# Tuning a nanobody against an Adlercreutzia response regulator

An arginine on one of the target's helices sits at the center of this binding site, with a lysine one turn away and a loop nearby. The target is a response regulator transcription factor from Adlercreutzia, possibly a single domain of it, and the binder is a nanobody. All structures and outcomes here are computed, not measured.

Target sequence: MAAVAVIAIVTLLVLNKREIDERWGLAFLGKRATEEDERSRLAHRCAEVATRGRLTPREGEVLELLAEGKSLSGVASELIIAEGTAKAHTRHIYEKLGINTRQELLDLLMAES

Starting nanobody: QVQLQESGGGLVQAGGSLRLSCAASGSTFSNLDFDWDRQAPGKQRELVATITSGGSTKYADSVKGRFTISRDNAKNTVYLQMNSLKPEDTAVYYCNAMKFSSSGDIASYWGQGTQVTVSS

A model of the two together, with the target as the first chain:
Amino acid sequence: MAAVAVIAIVTLLVLNKREIDERWGLAFLGKRATEEDERSRLAHRCAEVATRGRLTPREGEVLELLAEGKSLSGVASELIIAEGTAKAHTRHIYEKLGINTRQELLDLLMAES
Amino acid sequence: QVQLQESGGGLVQAGGSLRLSCAASGSTFSNLDFDWDRQAPGKQRELVATITSGGSTKYADSVKGRFTISRDNAKNTVYLQMNSLKPEDTAVYYCNAMKFSSSGDIASYWGQGTQVTVSS
Repeated sequence: MAAVAVIAIVTLLVLNKREIDERWGLAFLGKRATEEDERSRLAHRCAEVATRGRLTPREGEVLELLAEGKSLSGVASELIIAEGTAKAHTRHIYEKLGINTRQELLDLLMAES
Repeated sequence: QVQLQESGGGLVQAGGSLRLSCAASGSTFSNLDFDWDRQAPGKQRELVATITSGGSTKYADSVKGRFTISRDNAKNTVYLQMNSLKPEDTAVYYCNAMKFSSSGDIASYWGQGTQVTVSS
């Protein structure tokens, strides 16, 4: 979710700003910094949520990938685990957080705190 | 939204048997994957057995050969047959249903659990 929104915004900014600032490289450096900042904020928020939910370290890794929009097969591929294992982690994450769906997960991550 | 109701728990002596049931409603039963999990006091909830919509099953090592998961699509019910019960099997047993969409969205629903107590 956050990565998709960042890509859309960056595409629009790059098309307009690149022609003006190409010589300085500032648009490129600002783009990378903005994307890294947003990934860092998401990871930090996931860590806060994982701590409050008393997630295991592995569940915390799965949480981050789910928050980035990955499917169960994408999570399994990224972590080099069976899809059934990724499924089990996801069920237990949702149970510990008191949610049922990915949308509820995203809502929880974006909530004030 | 999927609603799940577990039943069949109780007190049983070691070596005995119980059959747990999980009745499901609120979605097309045949499209759901189901798991039984259990949680002992002070411990993390752990997977016990899984059955996919296609009927494939898997078990935790601690219960292989003793527990059998099955499903009856006509009755919208999942079962856990528990044989040769040990005191270590004492826990609240939870039914879980998972629903997947073609877009990769994931939904997971839990029942309220049923207590199984195995006395020595």

Residues are numbered sequentially along each chain, not by an antibody scheme. Initially, binder Asp35 and Asp37 form salt bridges with the target's central Arg91, while the binder's CDR3 loop reaches target Leu72 and the loop around Arg102. Each design makes one swap in the parent sequence, the best so far, and is compared with it.

## D105N

D105N, in CDR3, gives a predicted loss. Binder Asp105 forms a salt bridge with target Arg102, which neutral asparagine cannot keep. The lost charge may be responsible, though the variant has no reliable pose to inspect.

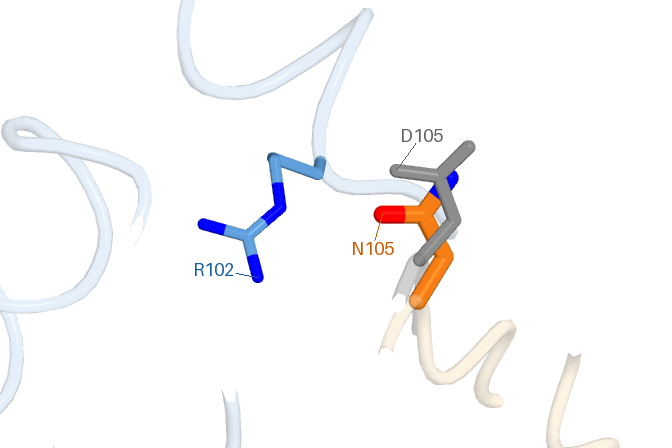
D105N, overlaid on the parent's pose beside target Arg102, with the old side chain gray, the new one orange and target residues blue. The close-ups each come from a single predicted structure, whose polar contacts are dashed; a bond that most other predictions lack is treated as absent in the text.

## G104I

The CDR3 swap G104I is predicted to be damaging. The backbone of binder Gly104 hydrogen-bonds to target Arg102. A branched side chain may crowd this spot or restrict the backbone, but the variant's placement is uncertain.

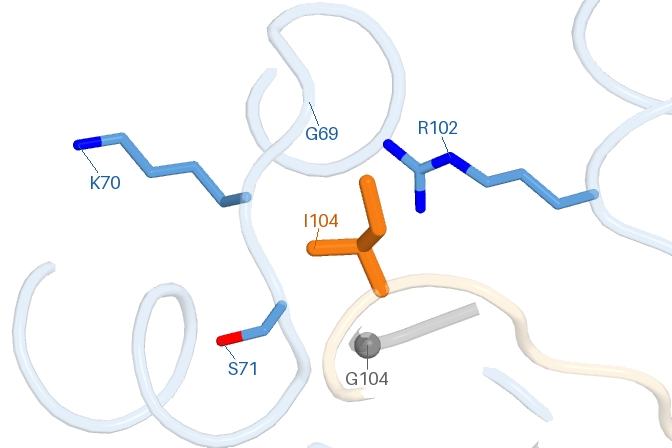
G104I near target Lys70, Ser71 and Arg102.

## D33S

With D33S, in CDR1, predicted binding is much weaker. Serine cannot replace the salt bridge from binder Asp33 to target Lys87. No dependable complex emerges, suggesting that this charge pair helps anchor the nanobody.

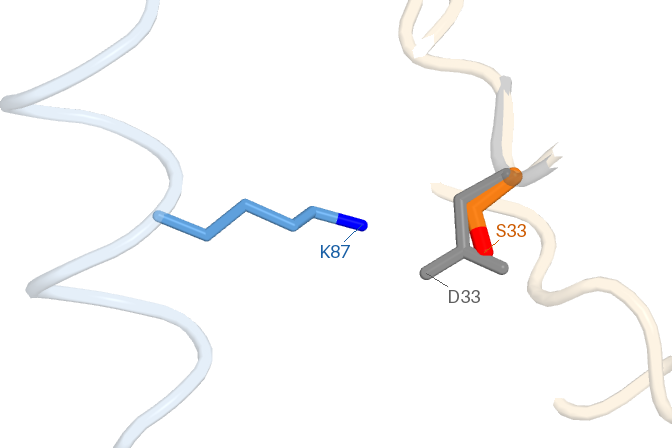
D33S, overlaid on the parent's pose beside target Lys87.

## T50V

T50V, in CDR2, is inferior by the score. Binder Thr50 only grazes target Lys87, and valine trades its hydroxyl for a methyl. So faint a contact does not explain the loss, and the new pose is unresolved.

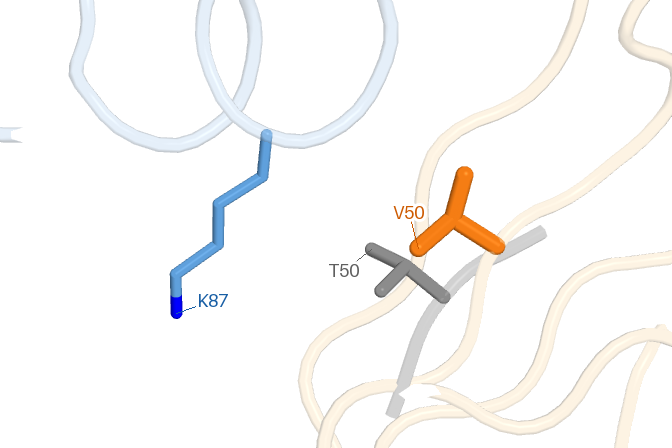
T50V beside target Lys87.

## Y109P

For Y109P, in CDR3, the predicted effect is strongly negative. Binder Tyr109 rests against target Asn100. Proline removes the aromatic ring and constrains the backbone, either of which could explain why the variant finds no convincing position.

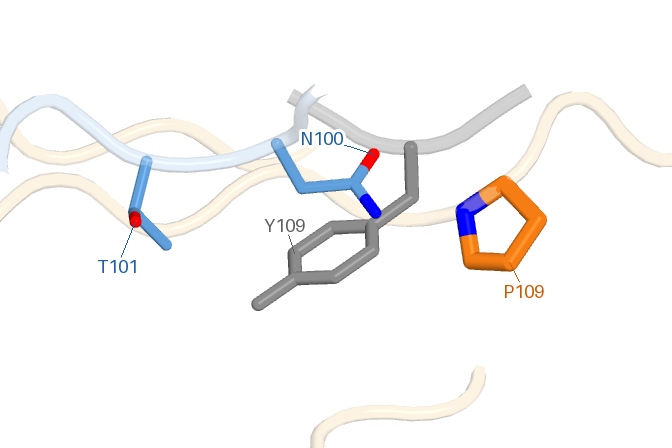
Y109P near target Asn100 and Thr101.

## N96D

N96D, at the base of CDR3, brings a predicted loss. Binder Asn96 lies against target Arg91, which already pairs with two binder aspartates. Another acid may concentrate too much negative charge here, although the modelled complex is too uncertain to tell.

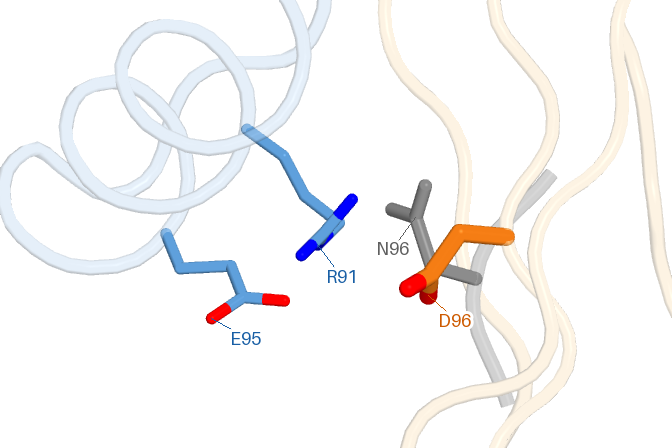
N96D near target Arg91 and Glu95.

## F100D

F100D, in CDR3, is predicted to be tolerated, with no clear change. Binder Phe100 contacts target Leu72 and Lys87; aspartate keeps only Leu72 and sits near the like-charged target Glu83. Binder Ile106 gains contacts with target Ser71 and Tyr94, while binder Asp37 loses its hydrogen bond to target His92. These changes may cancel, and the parent sequence stays.

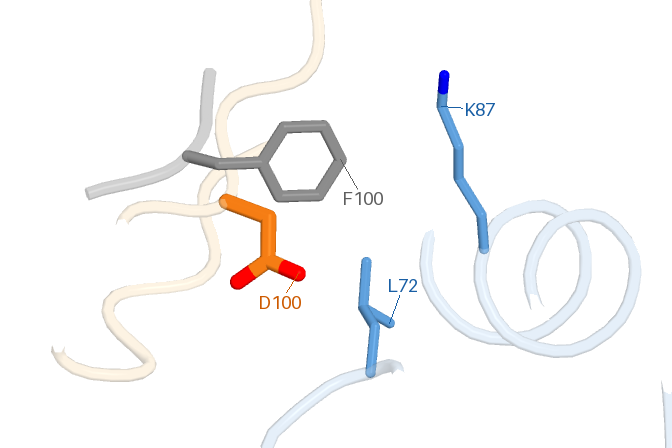
F100D near target Leu72 and Lys87.

## F100E

F100E yields a predicted gain. Glutamate also gives up target Lys87 and approaches Glu83, but it lies against Ser71 and Leu72 and hydrogen-bonds to the Leu72 backbone. Binder Asp105 and Ile106 add hydrogen bonds to target Arg102 and Tyr94, respectively. Reaching the Leu72 backbone plausibly outweighs the charge repulsion. This design becomes the parent sequence.

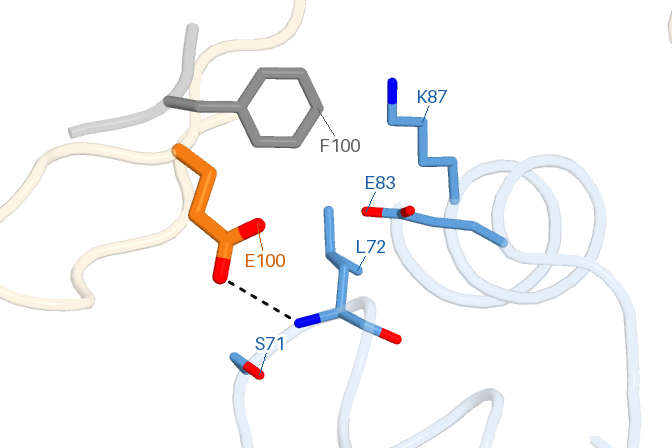
F100E among target Ser71, Leu72, Glu83 and Lys87.

## E100S

E100S is far inferior by the score. Serine only brushes target Leu72, giving up glutamate's hydrogen bond and its contact with target Ser71. Binder Asp105 also loses its bond to the target Arg102 backbone. Relief from the charge of target Glu83 apparently cannot compensate for so short a side chain.

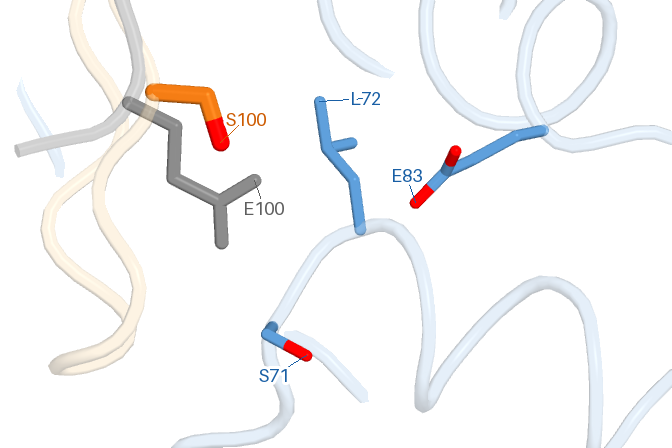
E100S near target Ser71, Leu72 and Glu83.

## S108E

S108E, in CDR3, is predicted to be very damaging. Binder Ser108 nestles against target Arg91 and Tyr94 while its backbone hydrogen-bonds to target Asn100. Glutamate may be too large for this close approach, and the variant cannot be placed with confidence.

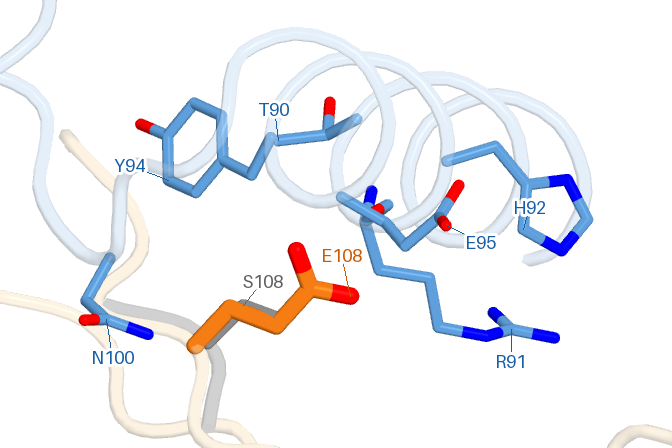
S108E, overlaid on the parent's pose near target Arg91, Tyr94, Glu95 and Asn100.

## A107S

The CDR3 swap A107S is predicted to be advantageous. Both alanine and serine make only glancing contact with target Tyr94, Asn100 and Thr101, so the contacts leave the gain unexplained. Ser107 joins Glu100 in the parent sequence.

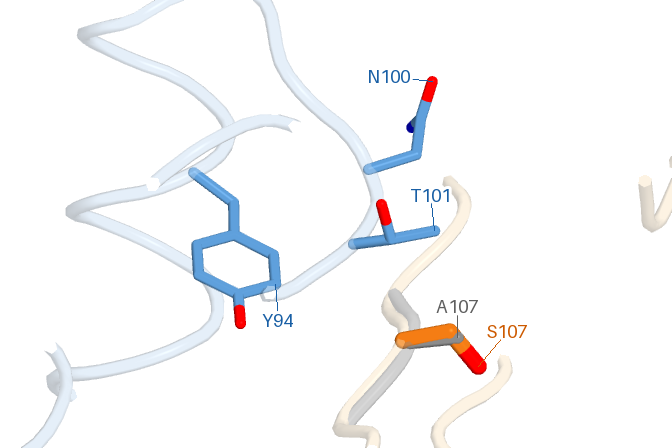
A107S near target Tyr94, Asn100 and Thr101.

## E100D

E100D produces a large predicted loss. Aspartate still touches target Leu72 and remains near Glu83, but loses the Ser71 contact and the bond to the Leu72 backbone. Binder Asp105 again lets go of the target Arg102 backbone, though some packing appears elsewhere. Aspartate matched phenylalanine earlier yet falls well short of glutamate, which suggests that reach matters more than charge alone.

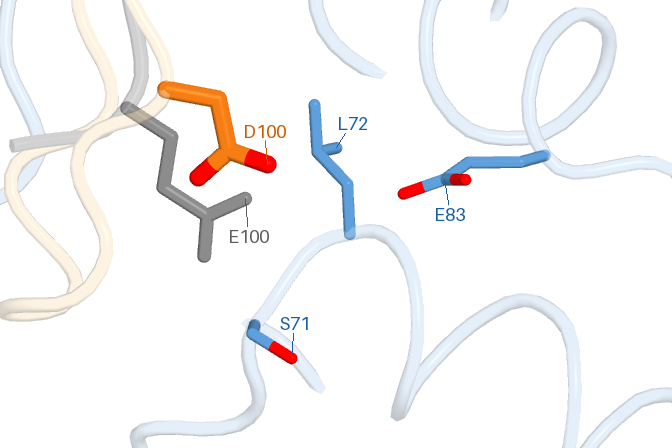
E100D near target Ser71, Leu72 and Glu83.

## M98E

Predicted binding is much weaker with M98E, in CDR3. Binder Met98 fits against target Leu72, Lys87 and Thr90. Although glutamate might pair with the lysine, no credible pose results; this spot probably needs methionine's nonpolar packing.

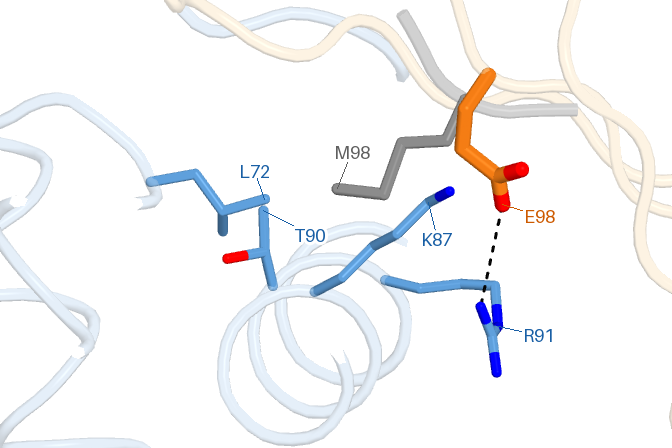
M98E among target Leu72, Lys87, Thr90 and Arg91.

## I106F

I106F, in CDR3, has a strongly negative predicted effect. Binder Ile106 contacts target Leu72 and Arg102, and its backbone hydrogen-bonds to Tyr94 and Arg102. Phenylalanine touches target Leu72, Lys87, Thr90, Arg91 and Tyr94 but loses those bonds. Binder Asp105 gains a salt bridge to target Arg102, while binder Asn96, Met98 and Glu100 lose packing. The larger ring seems to push the loop out of register.

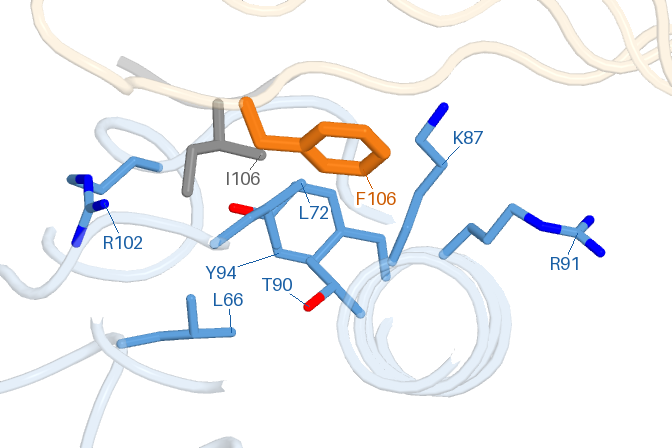
I106F near target Leu72, Lys87, Thr90, Arg91, Tyr94 and Arg102.

## D105E

D105E is superior by the score. In the parent sequence, binder Asp105 hydrogen-bonds to the backbone of target Arg102. Glutamate keeps that bond, adds one to the target Gln103 backbone and lies along Thr101 and Arg102. It preserves the charge that asparagine removed, and its extra length probably fits this loop better. Glu105 is carried forward.

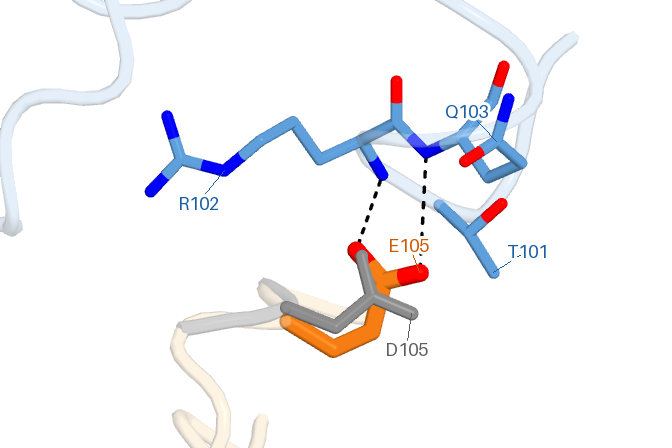
D105E beside target Thr101, Arg102 and Gln103.

## N96E

With N96E, predicted binding is weaker. Glutamate keeps asparagine's contact with target Arg91 and adds a salt bridge. Despite some new packing elsewhere, binder Asp37 loses its bond to target His92, binder Arg45 its packing on target Glu95, and binder Met98 its contact with target Leu72. Both acids fare worse than asparagine, suggesting that extra charge here unsettles the surrounding fit.

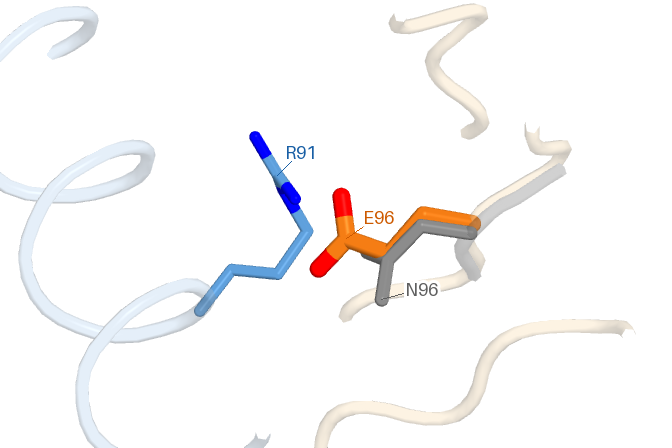
N96E beside target Arg91.

## F100E/D105E/A107S

The best design carries F100E/D105E/A107S. Its predicted binding is much stronger than the starting nanobody's, and its interface is modelled with confidence.

Final nanobody: QVQLQESGGGLVQAGGSLRLSCAASGSTFSNLDFDWDRQAPGKQRELVATITSGGSTKYADSVKGRFTISRDNAKNTVYLQMNSLKPEDTAVYYCNAMKESSSGEISSYWGQGTQVTVSS

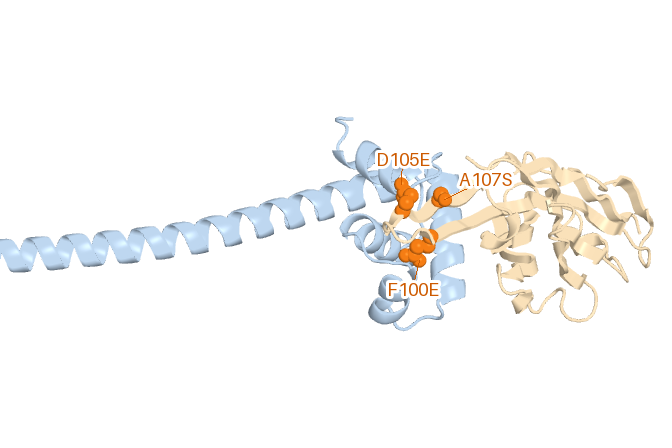
The final complex, with the target pale blue, the binder pale orange and the side chains that differ from the start as orange spheres.

## What the target wants from a binder

Along the target's helix, the predictions favor keeping binder Asp33 against target Lys87. Binder Asp35 and Asp37 pair with target Arg91, Arg45 with target Glu95, and Trp110 covers target Arg91, His92 and Glu95, though these four binder positions remain untested.

In CDR3, the predictions favor glutamates at binder positions 100 and 105, long enough to reach the target backbone at Leu72 and at Arg102 and Gln103. Between them, nonpolar Met98 and Ile106 pack against target Leu72. Small Gly104 and Ser108 supply backbone hydrogen bonds, and Tyr109 rests on target Asn100. Ser107 and Thr50 are preferred for reasons the contacts do not reveal.

The predictions disfavor acids at binder positions 96, 98 and 108, despite the positive target residues nearby. They also argue against shortening Glu100, neutralizing position 33 or 105, adding bulk at 104 or 106, and placing proline at 109.